# Shaping a minibinder against a DUF523 domain protein

The target, a DUF523 domain-containing protein from a Thermoproteota archaeon, possibly one domain of it: MKDARSGRIILLAHCLLNQNSVVMGLAKRKGPVEELLQLVLREGIGIVQLPCPETGYYGLRRFWAVREQFDNPGFRNYCEKLASEIRDLVREYIRNGYDVIGVIGISGSPSCGVTESGSSENWIGPPYEAKEYDKVKKSGIFIEELRKKLGDLKFEEWDWREVEDSLSKIENLMKKD

The starting binder, 63 residues long: QDYFFDPKKIKDPRAQELLYKAKRAWQQILEYAKYNGYDEKFRELMRQFDQYMEQLEDAIENQ

The predicted pose of the binder on its target:
């Protein structure tokens, strides 16, 4: 390529660049997660911000949910449609030899968790009415649908409990062999 | 935004009723999603839930 483009792309869960779409009351930043944005900018990597399936399907005023509540055909079909559009975009980058680094999710999210999601048998929301909030070692629903469409693409996640570890893992993902 | 994290801080009877209605509306949305997609009926159910939540927010702000 004879222009300034890096040829490198990363896919970021919506809320990593826009905390305004997080469940009301749970946002941890005013807008983007600044540390992650700085890392990506420093490396010259193009960003594909994923849509927020929770905001698009359930809206901004939605209750804090757990994986079991989102594990339903309605939400899965919605996520599958979004994932198909992302797949088509990613395929075009890959077809042209671009480096699609991976997808960054959000640990504990019932839609965007990679290694674990919020879980409860009796969750109703708001959060403090359900004393049995826990975690399950399963990806969120949107991540599951993305995995089905994106094949061998790498998945990593932001963990609010471990910010520095998250940054380190994402930086390592950006390194080639 | 205490009303999403501690319902015991919601003291106004109208706000308490709106929270109850919002919870029921939320349950209806989750039940509908078991069998249906993102259709007009789903959007109607979401609008009903959203209205209760907007009214709840207003009631809490005036409490």
């Amino acid at each position: 390529m004879k222009d300034a483009r890096s040829g490198r792309i990363i896919l970021l869960a919506h809320c990593l660049l826009n905390q305004n779409s997080v469940v009301m009351g749970l946002a941890k930043r005013k807008g983007p997660v600044e540390e992650l944005l700085q890392l990506v900018l420093r490396e010259g990597i193009g960003i594909v911000q994923l849509p927020c399936p929770e905001t698009g399907y359930y809206g901004l005023r939605r209750f804090w949910a757990v994986r079991e509540q989102f594990d339903n055909p309605g939400f899965r079909n919605y996520c599958e449609k979004l994932a198909s559009e992302i797949r088509d975009l990613v395929r075009e980058y890959i077809r042209n030899g671009y480096d699609v680094i991976g997808v960054i999710g959000i640990s504990g999210s019932p839609s965007c968790g990679v290694t674990e999601s919020g879980s409860s048998e009796n969750w109703i929301g708001p959060p403090y009415e359900a004393k049995e909030y826990d975690k399950v070692k399963k990806s969120g629903i949107f991540i599951e649908e993305l995995r089905k469409k994106l094949g061998d693409l790498k998945f990593e996640e932001w963990d609010w409990r471990e910010v520095e570890d998250s940054l380190s893992k994402i930086e390592n993902l950006m390194k080639k062999d | 935004q205490d009303y999403f994290f501690d319902p015991k801080k919601i003291k106004d009877p109208r706000a308490q009723e709106l929270l109850y209605k919002a919870k029921r509306a939320w349950q209806q949305i989750l039940e509908y999603a078991k069998y249906n997609g993102y259709d007009e009926k789903f959007r109607e159910l979401m609008r009903q839930f959203d209205q209760y939540m907007e009214q709840l927010e207003d009631a809490i702000e005036n409490q």

All structures and binding outcomes here are computed, and none is measured.

The site has a tyrosine-rich helical part (target Tyr57, Tyr58 and Tyr78), a loop carrying target Arg61, Arg62 and Phe63, and further loops around target Met24 and Pro126. The binder meets it with two helices, their connecting loop and an N-terminal loop. Each trial makes one or two swaps in the incumbent, the best design so far, and is judged against it.

## 1. Lys34 to Ile and Tyr38 to Ile

After Lys34 and Tyr38 both become Ile, the binder is predicted to bind far more loosely. In the connecting loop, binder Tyr38 hydrogen-bonds to the backbone of target Gly56 and rests against target Tyr57 and Tyr78. Binder Lys34, in helix 1, only grazes target Asn72 and Pro73.

The variant cannot be placed reliably. Isoleucine has neither ring nor hydroxyl, so losing Tyr38 is the likelier cause, though the swaps are not separated. The starting design stays.

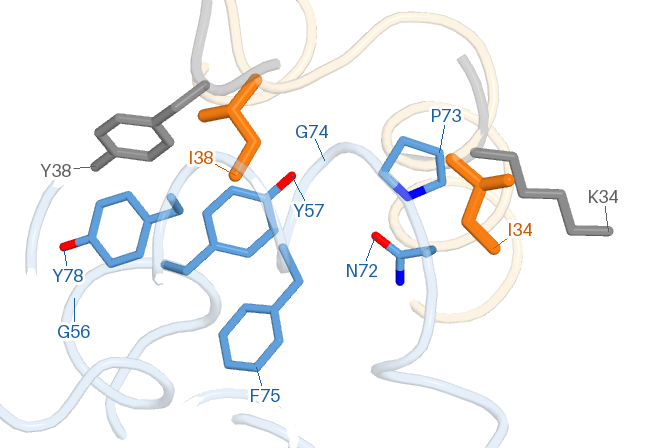
Binder Tyr38 to Ile and Lys34 to Ile, laid onto the earlier pose, with old side chains gray, new ones orange, and target residues including Gly56, Tyr57, Pro73 and Tyr78 blue. Each close-up shows one of several predicted models, with close polar atoms joined by dashes; the discussion ignores those that don't recur across predictions.

## 2. Ala33 to Lys and Glu54 to Val

For Ala33 to Lys with Glu54 to Val, the model expects binding to fall sharply. Binder Ala33, in helix 1, shares a backbone hydrogen bond with target Gly74, while binder Glu54, in helix 2, lies against target Arg61. No trustworthy complex emerges. Lysine may be too long where the backbones approach so closely, and valine removes a negative charge beside an arginine. Neither swap is kept.

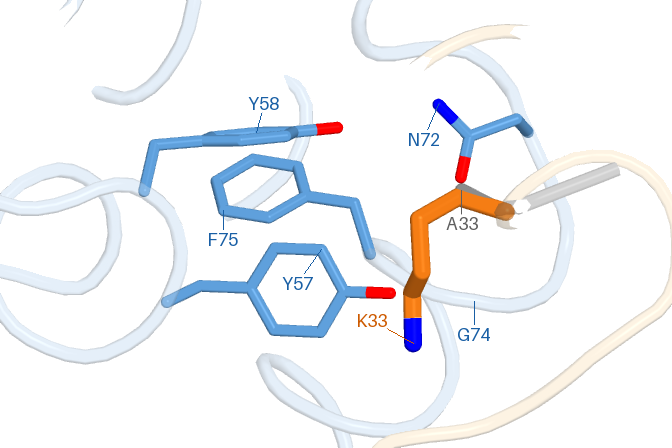
Binder Ala33 to Lys, laid onto the earlier pose near target Tyr57, Asn72 and Gly74.

## 3. Met46 to Trp

When Met46 to Trp is applied, the predicted hold on the target weakens greatly. Binder Met46, in helix 2, sits against target Tyr58. Tryptophan keeps that contact and reaches target Gly59, but the binder shifts: its Phe4 leaves target Met24, and its Phe5 leaves target Gly25 and Pro127. The rigid double ring probably cannot fit where flexible methionine does, so a local gain costs contacts elsewhere. The incumbent stands.

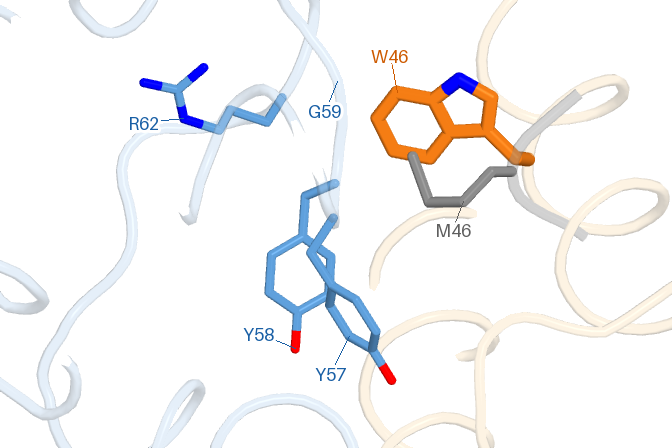
Binder Met46 to Trp beside target Tyr57, Tyr58, Gly59 and Arg62.

## 4. Asp2 to Arg and Asp50 to Trp

After Asp2 to Arg and Asp50 to Trp, the binder is expected to bind more loosely. In the N-terminal loop, binder Asp2 makes a backbone hydrogen bond to target Tyr128, whereas arginine finds no lasting partner. In helix 2, binder Asp50 forms a salt bridge with target Arg61. Tryptophan trades this for contact with target Gly59 and a hydrogen bond to the backbone of target Tyr58, which may not repay the lost charge pair. Both swaps are dropped.

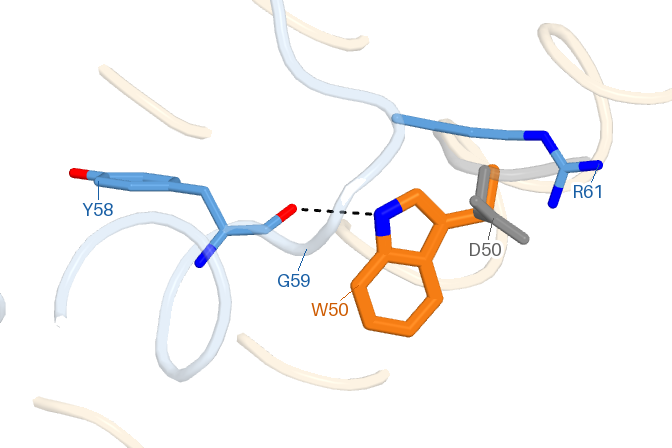
Binder Asp50 to Trp with target Tyr58, Gly59 and Arg61.

## 5. Trp26 to Tyr and Tyr38 to Thr

For Trp26 to Tyr with Tyr38 to Thr, the model expects a steep fall in binding. Binder Trp26, in helix 1, spans target Tyr58, Arg62 and Phe63. Tyrosine offers less surface there, and threonine is probably too short to replace binder Tyr38 against target Tyr57 and Tyr78. The variant has no dependable placement, and the blame cannot be divided. The incumbent remains.

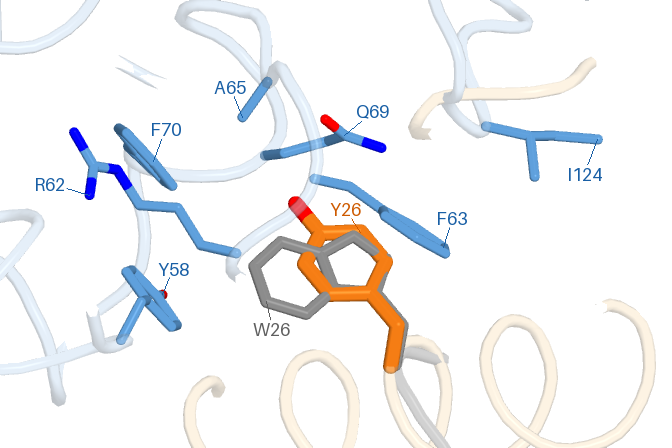
Binder Trp26 to Tyr, laid onto the earlier pose near target Tyr58, Arg62 and Phe63.

## 6. Gln1 to Met and Ala33 to Ser

When Gln1 to Met and Ala33 to Ser are applied, modelled binding strengthens. Binder Ser33 keeps the backbone bond to target Gly74, adds a hydrogen bond to target Tyr57 and touches target Asn72. Serine adds only a hydroxyl, which plausibly suits a tight spot with polar partners. At the binder's tip, Gln1 has no stable contact and Met1 merely brushes target Gly25. Serine looks the larger contributor, but it is not tested alone. Both swaps enter the new incumbent.

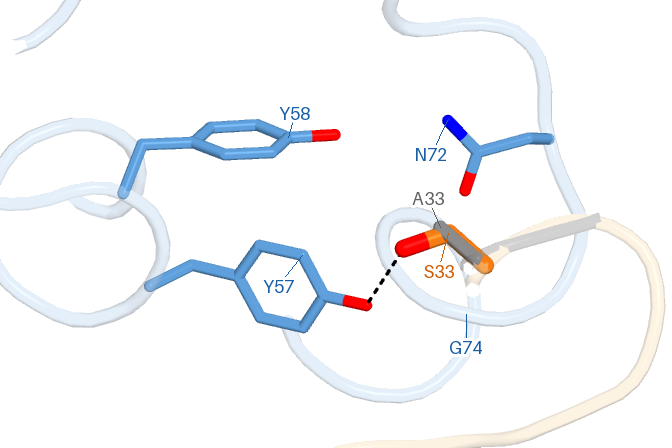
Binder Ala33 to Ser among target Tyr57, Tyr58, Asn72 and Gly74.

## 7. Lys23 to Phe and Leu30 to Lys

After Lys23 to Phe and Leu30 to Lys, predicted binding is much looser. Both sit in helix 1. Binder Lys23 touches target Phe63 and forms a salt bridge with target Glu129, while binder Leu30 nestles against target Tyr58 and Gln69. The variant finds no convincing position. Either losing the salt bridge or burying a charge in leucine's place could be responsible. Neither swap survives.

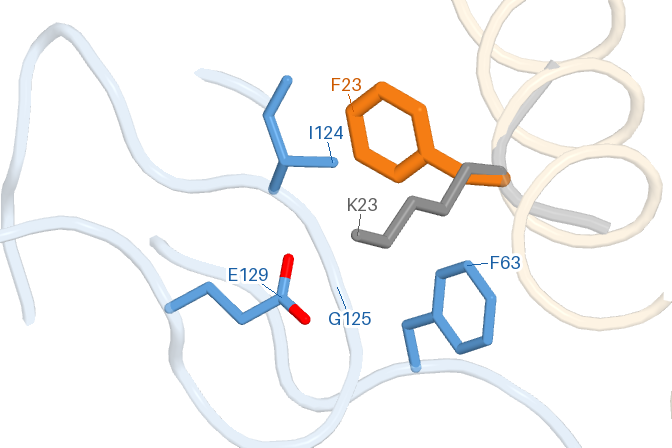
Binder Lys23 to Phe, laid onto the earlier pose near target Phe63, Ile124, Gly125 and Glu129.

## 8. Phe5 to Trp and Lys34 to Leu

For Phe5 to Trp with Lys34 to Leu, the model expects binding to hold about level. Binder Phe5 only skims target Pro126 and Pro127 in this incumbent. Tryptophan leans on target Phe63 instead, and binder Phe4 gains target Gly25. Binder Leu34, like the lysine, hardly reaches target Pro73. Extra hydrophobic surface at these edges seems to buy little, and the incumbent stays.

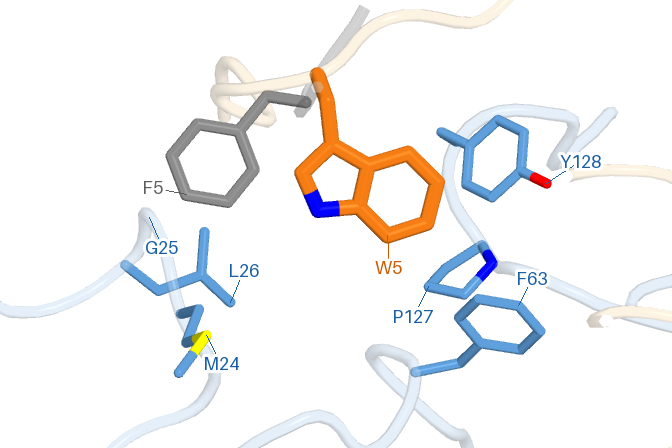
Binder Phe5 to Trp with target Met24, Gly25, Phe63 and Pro127.

## 9. Phe4 to Glu and Phe5 to Ser

When Phe4 to Glu and Phe5 to Ser are applied, binding is predicted to persist roughly unchanged. Binder position 4 loses its contact with target Met24, Ser5 just reaches target Glu129, and binder Ile10 picks up target Tyr128. Removing two rings at so little cost suggests that this loop is adaptable and bears little load here. The swaps are not retained.

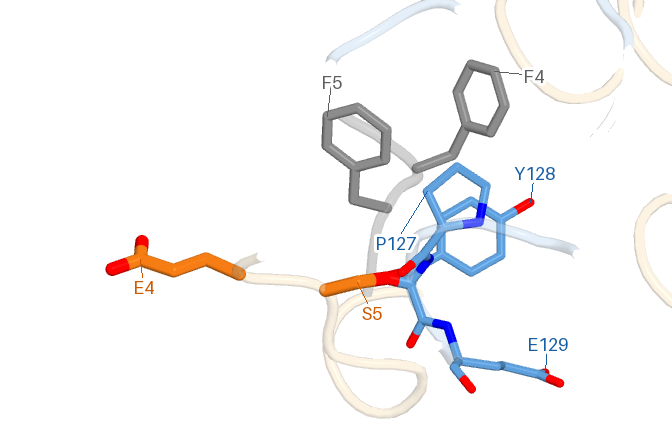
Binder Phe5 to Ser and Phe4 to Glu near target Pro127, Tyr128 and Glu129, with the old binder laid onto the new pose.

## 10. Phe5 to Ala and Asp50 to Arg

After Phe5 to Ala and Asp50 to Arg, the modelled binder holds more loosely. Binder position 5 remains marginal. Binder Arg50 hydrogen-bonds to the backbone of target Tyr57, but the salt bridge to target Arg61 is gone, and binder Phe49 also loses that arginine. Since position 5 tolerates other changes, putting a positive charge beside target Arg61 is the likelier problem. The incumbent is unchanged.

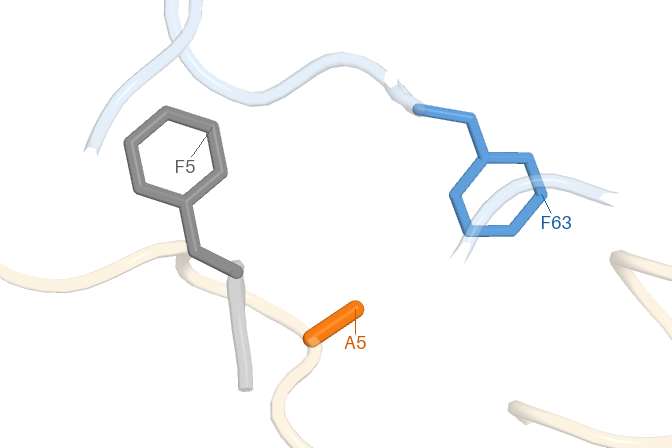
Binder Phe5 to Ala near target Phe63, with the old binder laid onto the new pose.

## 11. Phe42 to His

For Phe42 to His, the model expects binding to rise. Binder Phe42, in helix 2, lies against target Tyr57. Histidine preserves that contact and adds a hydrogen bond to the same residue's backbone. As the only swap, it earns the credit, probably because its flat ring both packs and satisfies a polar group that phenylalanine cannot. His42 is carried forward.

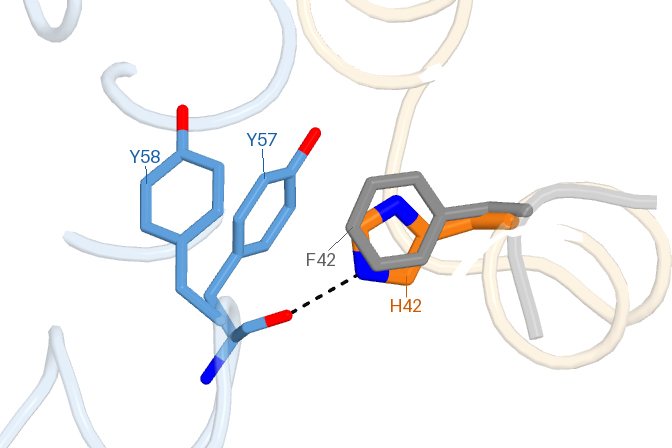
Binder Phe42 to His beside target Tyr57 and Tyr58.

## 12. Met53 to Ser and Glu54 to Asp

When Met53 to Ser and Glu54 to Asp are applied, binding is expected to weaken. In helix 2, binder Met53 touches target Arg61 and Phe63, but serine reaches only the arginine. Binder Asp54 forms a salt bridge with target Arg61, where glutamate simply rests against it, and the binder's N-terminal loop gains contacts. Uncovering target Phe63 may outweigh these gains, though the contacts do not settle it. The incumbent holds.

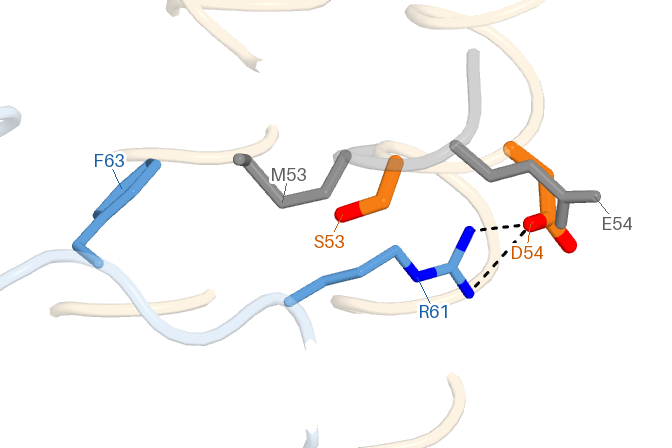
Binder Met53 to Ser and Glu54 to Asp with target Arg61 and Phe63.

## 13. Lys23 to Phe and Met53 to Ser

After Lys23 to Phe and Met53 to Ser, the binder is predicted to bind tighter. Binder Phe23 gives up the salt bridge to target Glu129, keeps target Phe63 and Pro126, and spreads along the target loop from Ile124 to Tyr128. Binder Ser53 again loses target Phe63. Binder Tyr3 and Phe4 gain hydrogen bonds to the backbones of target Trp64 and Met24, respectively.

A ring suits the flat glycine and proline surfaces, and may compensate for the missing methionine. Both swaps have appeared in losing pairs, which now casts suspicion on their partners, Leu30 to Lys and Glu54 to Asp, without proving them harmful. This variant becomes the incumbent.

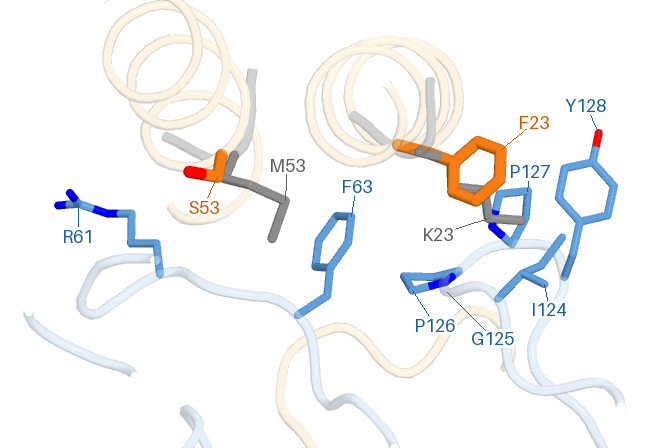
Binder Lys23 to Phe and Met53 to Ser with target Arg61, Phe63 and Ile124 through Tyr128.

## 14. Trp26 to Leu and Met46 to Trp

For Trp26 to Leu with Met46 to Trp, the model expects binding to fall heavily. Both original binder residues press on target Tyr58, and the variant yields no reliable complex. Trp46 is already damaging alone in trial 3, so the cost of losing the ring at position 26 cannot be read separately. Both swaps are discarded.

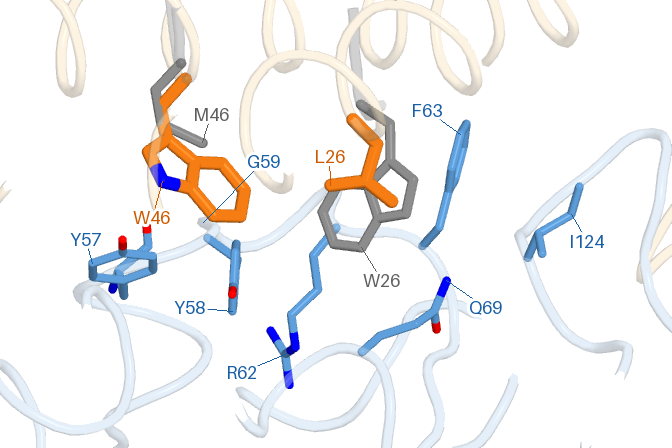
Binder Trp26 to Leu and Met46 to Trp, laid onto the earlier pose near target Tyr58, Gly59, Arg62 and Phe63.

## 15. Phe4 to Asn and Asp50 to Met

When Phe4 to Asn and Asp50 to Met are applied, computed binding weakens. Binder Asn4 still bonds to the backbone of target Met24 but now leans on target Phe63. Binder Phe5 gains contacts, while binder Tyr3 loses target Val23 and Trp64. Binder Asp50 only grazes target Arg61 by this stage, and methionine has no steady partner. The rearranged loop or a lost longer-range charge attraction could explain the decline. The incumbent stays.

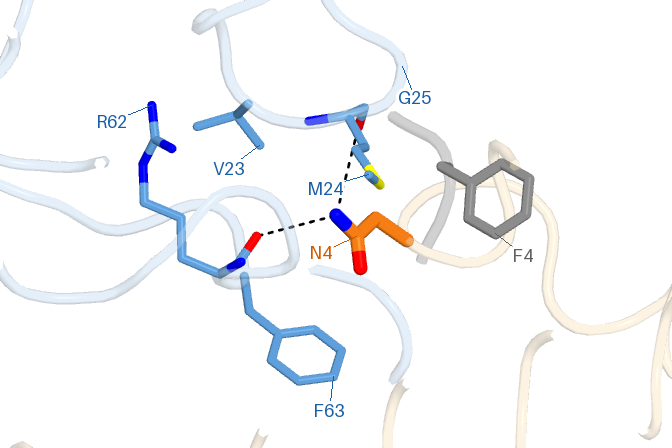
Binder Phe4 to Asn near target Val23, Met24, Gly25 and Phe63.

## 16. Trp26 to Tyr and His42 to Ile

After Trp26 to Tyr and His42 to Ile, the binder is expected to hold less tightly. Binder Tyr26 retains target Tyr58 and Phe63 but misses target Arg62. Binder Ile42 touches target Tyr57 without the hydrogen bond, and binder Met46 moves from target Tyr58 to Tyr57. Losing that bond fits the lesson of trial 11, although either swap may contribute. Neither is kept.

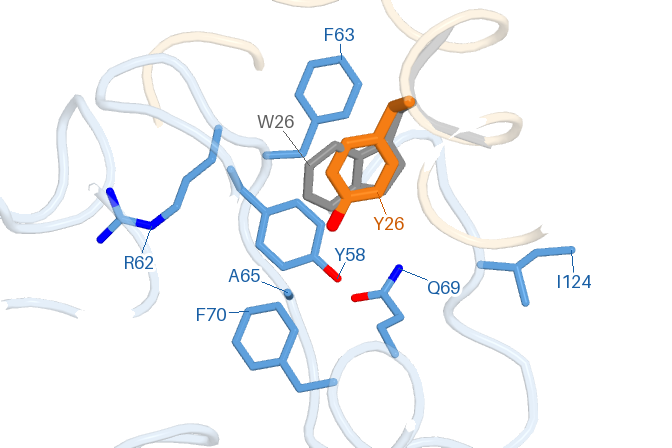
Binder Trp26 to Tyr with target Tyr58, Arg62 and Phe63.

## 17. Phe5 to Tyr and Trp26 to Phe

For Phe5 to Tyr with Trp26 to Phe, the model expects binding to stay about the same. Binder Phe26 meets target Tyr58, Arg62 and Phe63 as tryptophan does, suggesting that a plain ring can suffice. Binder Tyr5 exchanges target Met24 for Pro126 and hydrogen-bonds to the backbone of target Arg61. With no clear net gain, the incumbent remains.

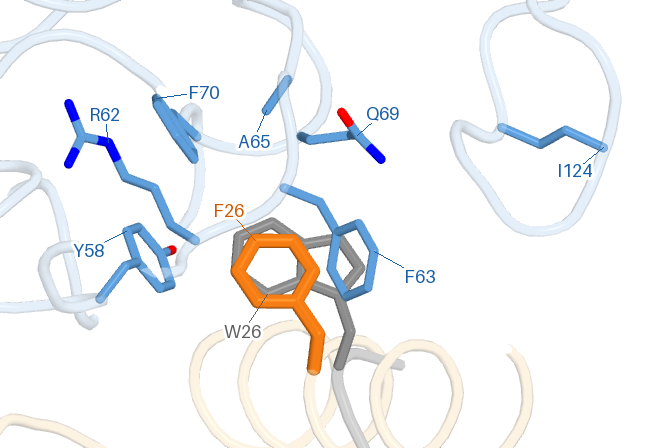
Binder Trp26 to Phe with target Tyr58, Arg62 and Phe63.

## The design and its target

The best design overall comes from trial 13: MDYFFDPKKIKDPRAQELLYKAFRAWQQILEYSKYNGYDEKHRELMRQFDQYSEQLEDAIENQ

It carries Gln1 to Met, Lys23 to Phe, Ala33 to Ser, Phe42 to His and Met53 to Ser. It is predicted to bind far better than the start, with a confidently modelled interface.

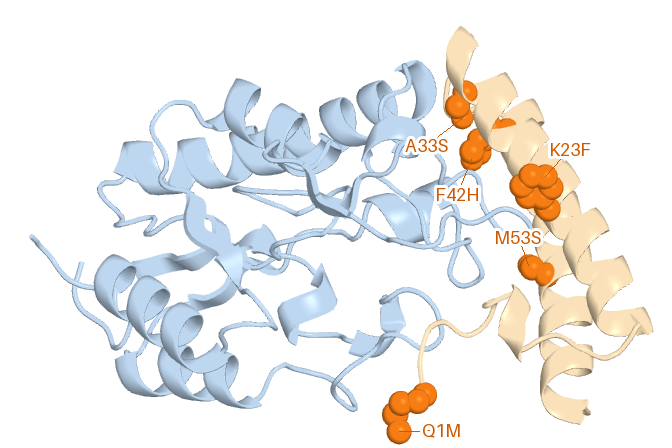
The whole final complex, with the target pale blue, the binder pale orange and side chains that differ from the start as orange spheres.

The predictions favor an aromatic center: binder Phe23 along the target's Ile124 to Tyr128 loop, Trp or Phe at binder position 26 across target Tyr58, Arg62 and Phe63, and the unvaried binder Phe49 against target Arg61 to Phe63. They favor keeping the moderate hydrophobic side chains of binder Leu30 and Met46 on target Tyr58, and binder Tyr38 against target Tyr57 and Tyr78. Around target Tyr57 they reward compact hydrogen-bonding residues, binder Ser33 and His42. Near target Arg61 they lean toward acidic ones, such as binder Asp50 and the salt-bridging Glu57. Binder position 5 is permissive.

The clearest thing to avoid is tryptophan's bulk at binder position 46. On the weaker evidence of paired swaps, the predictions also disfavor lysine at binder position 30 or 33, removing the ring at 38, and losing the negative charge at 50.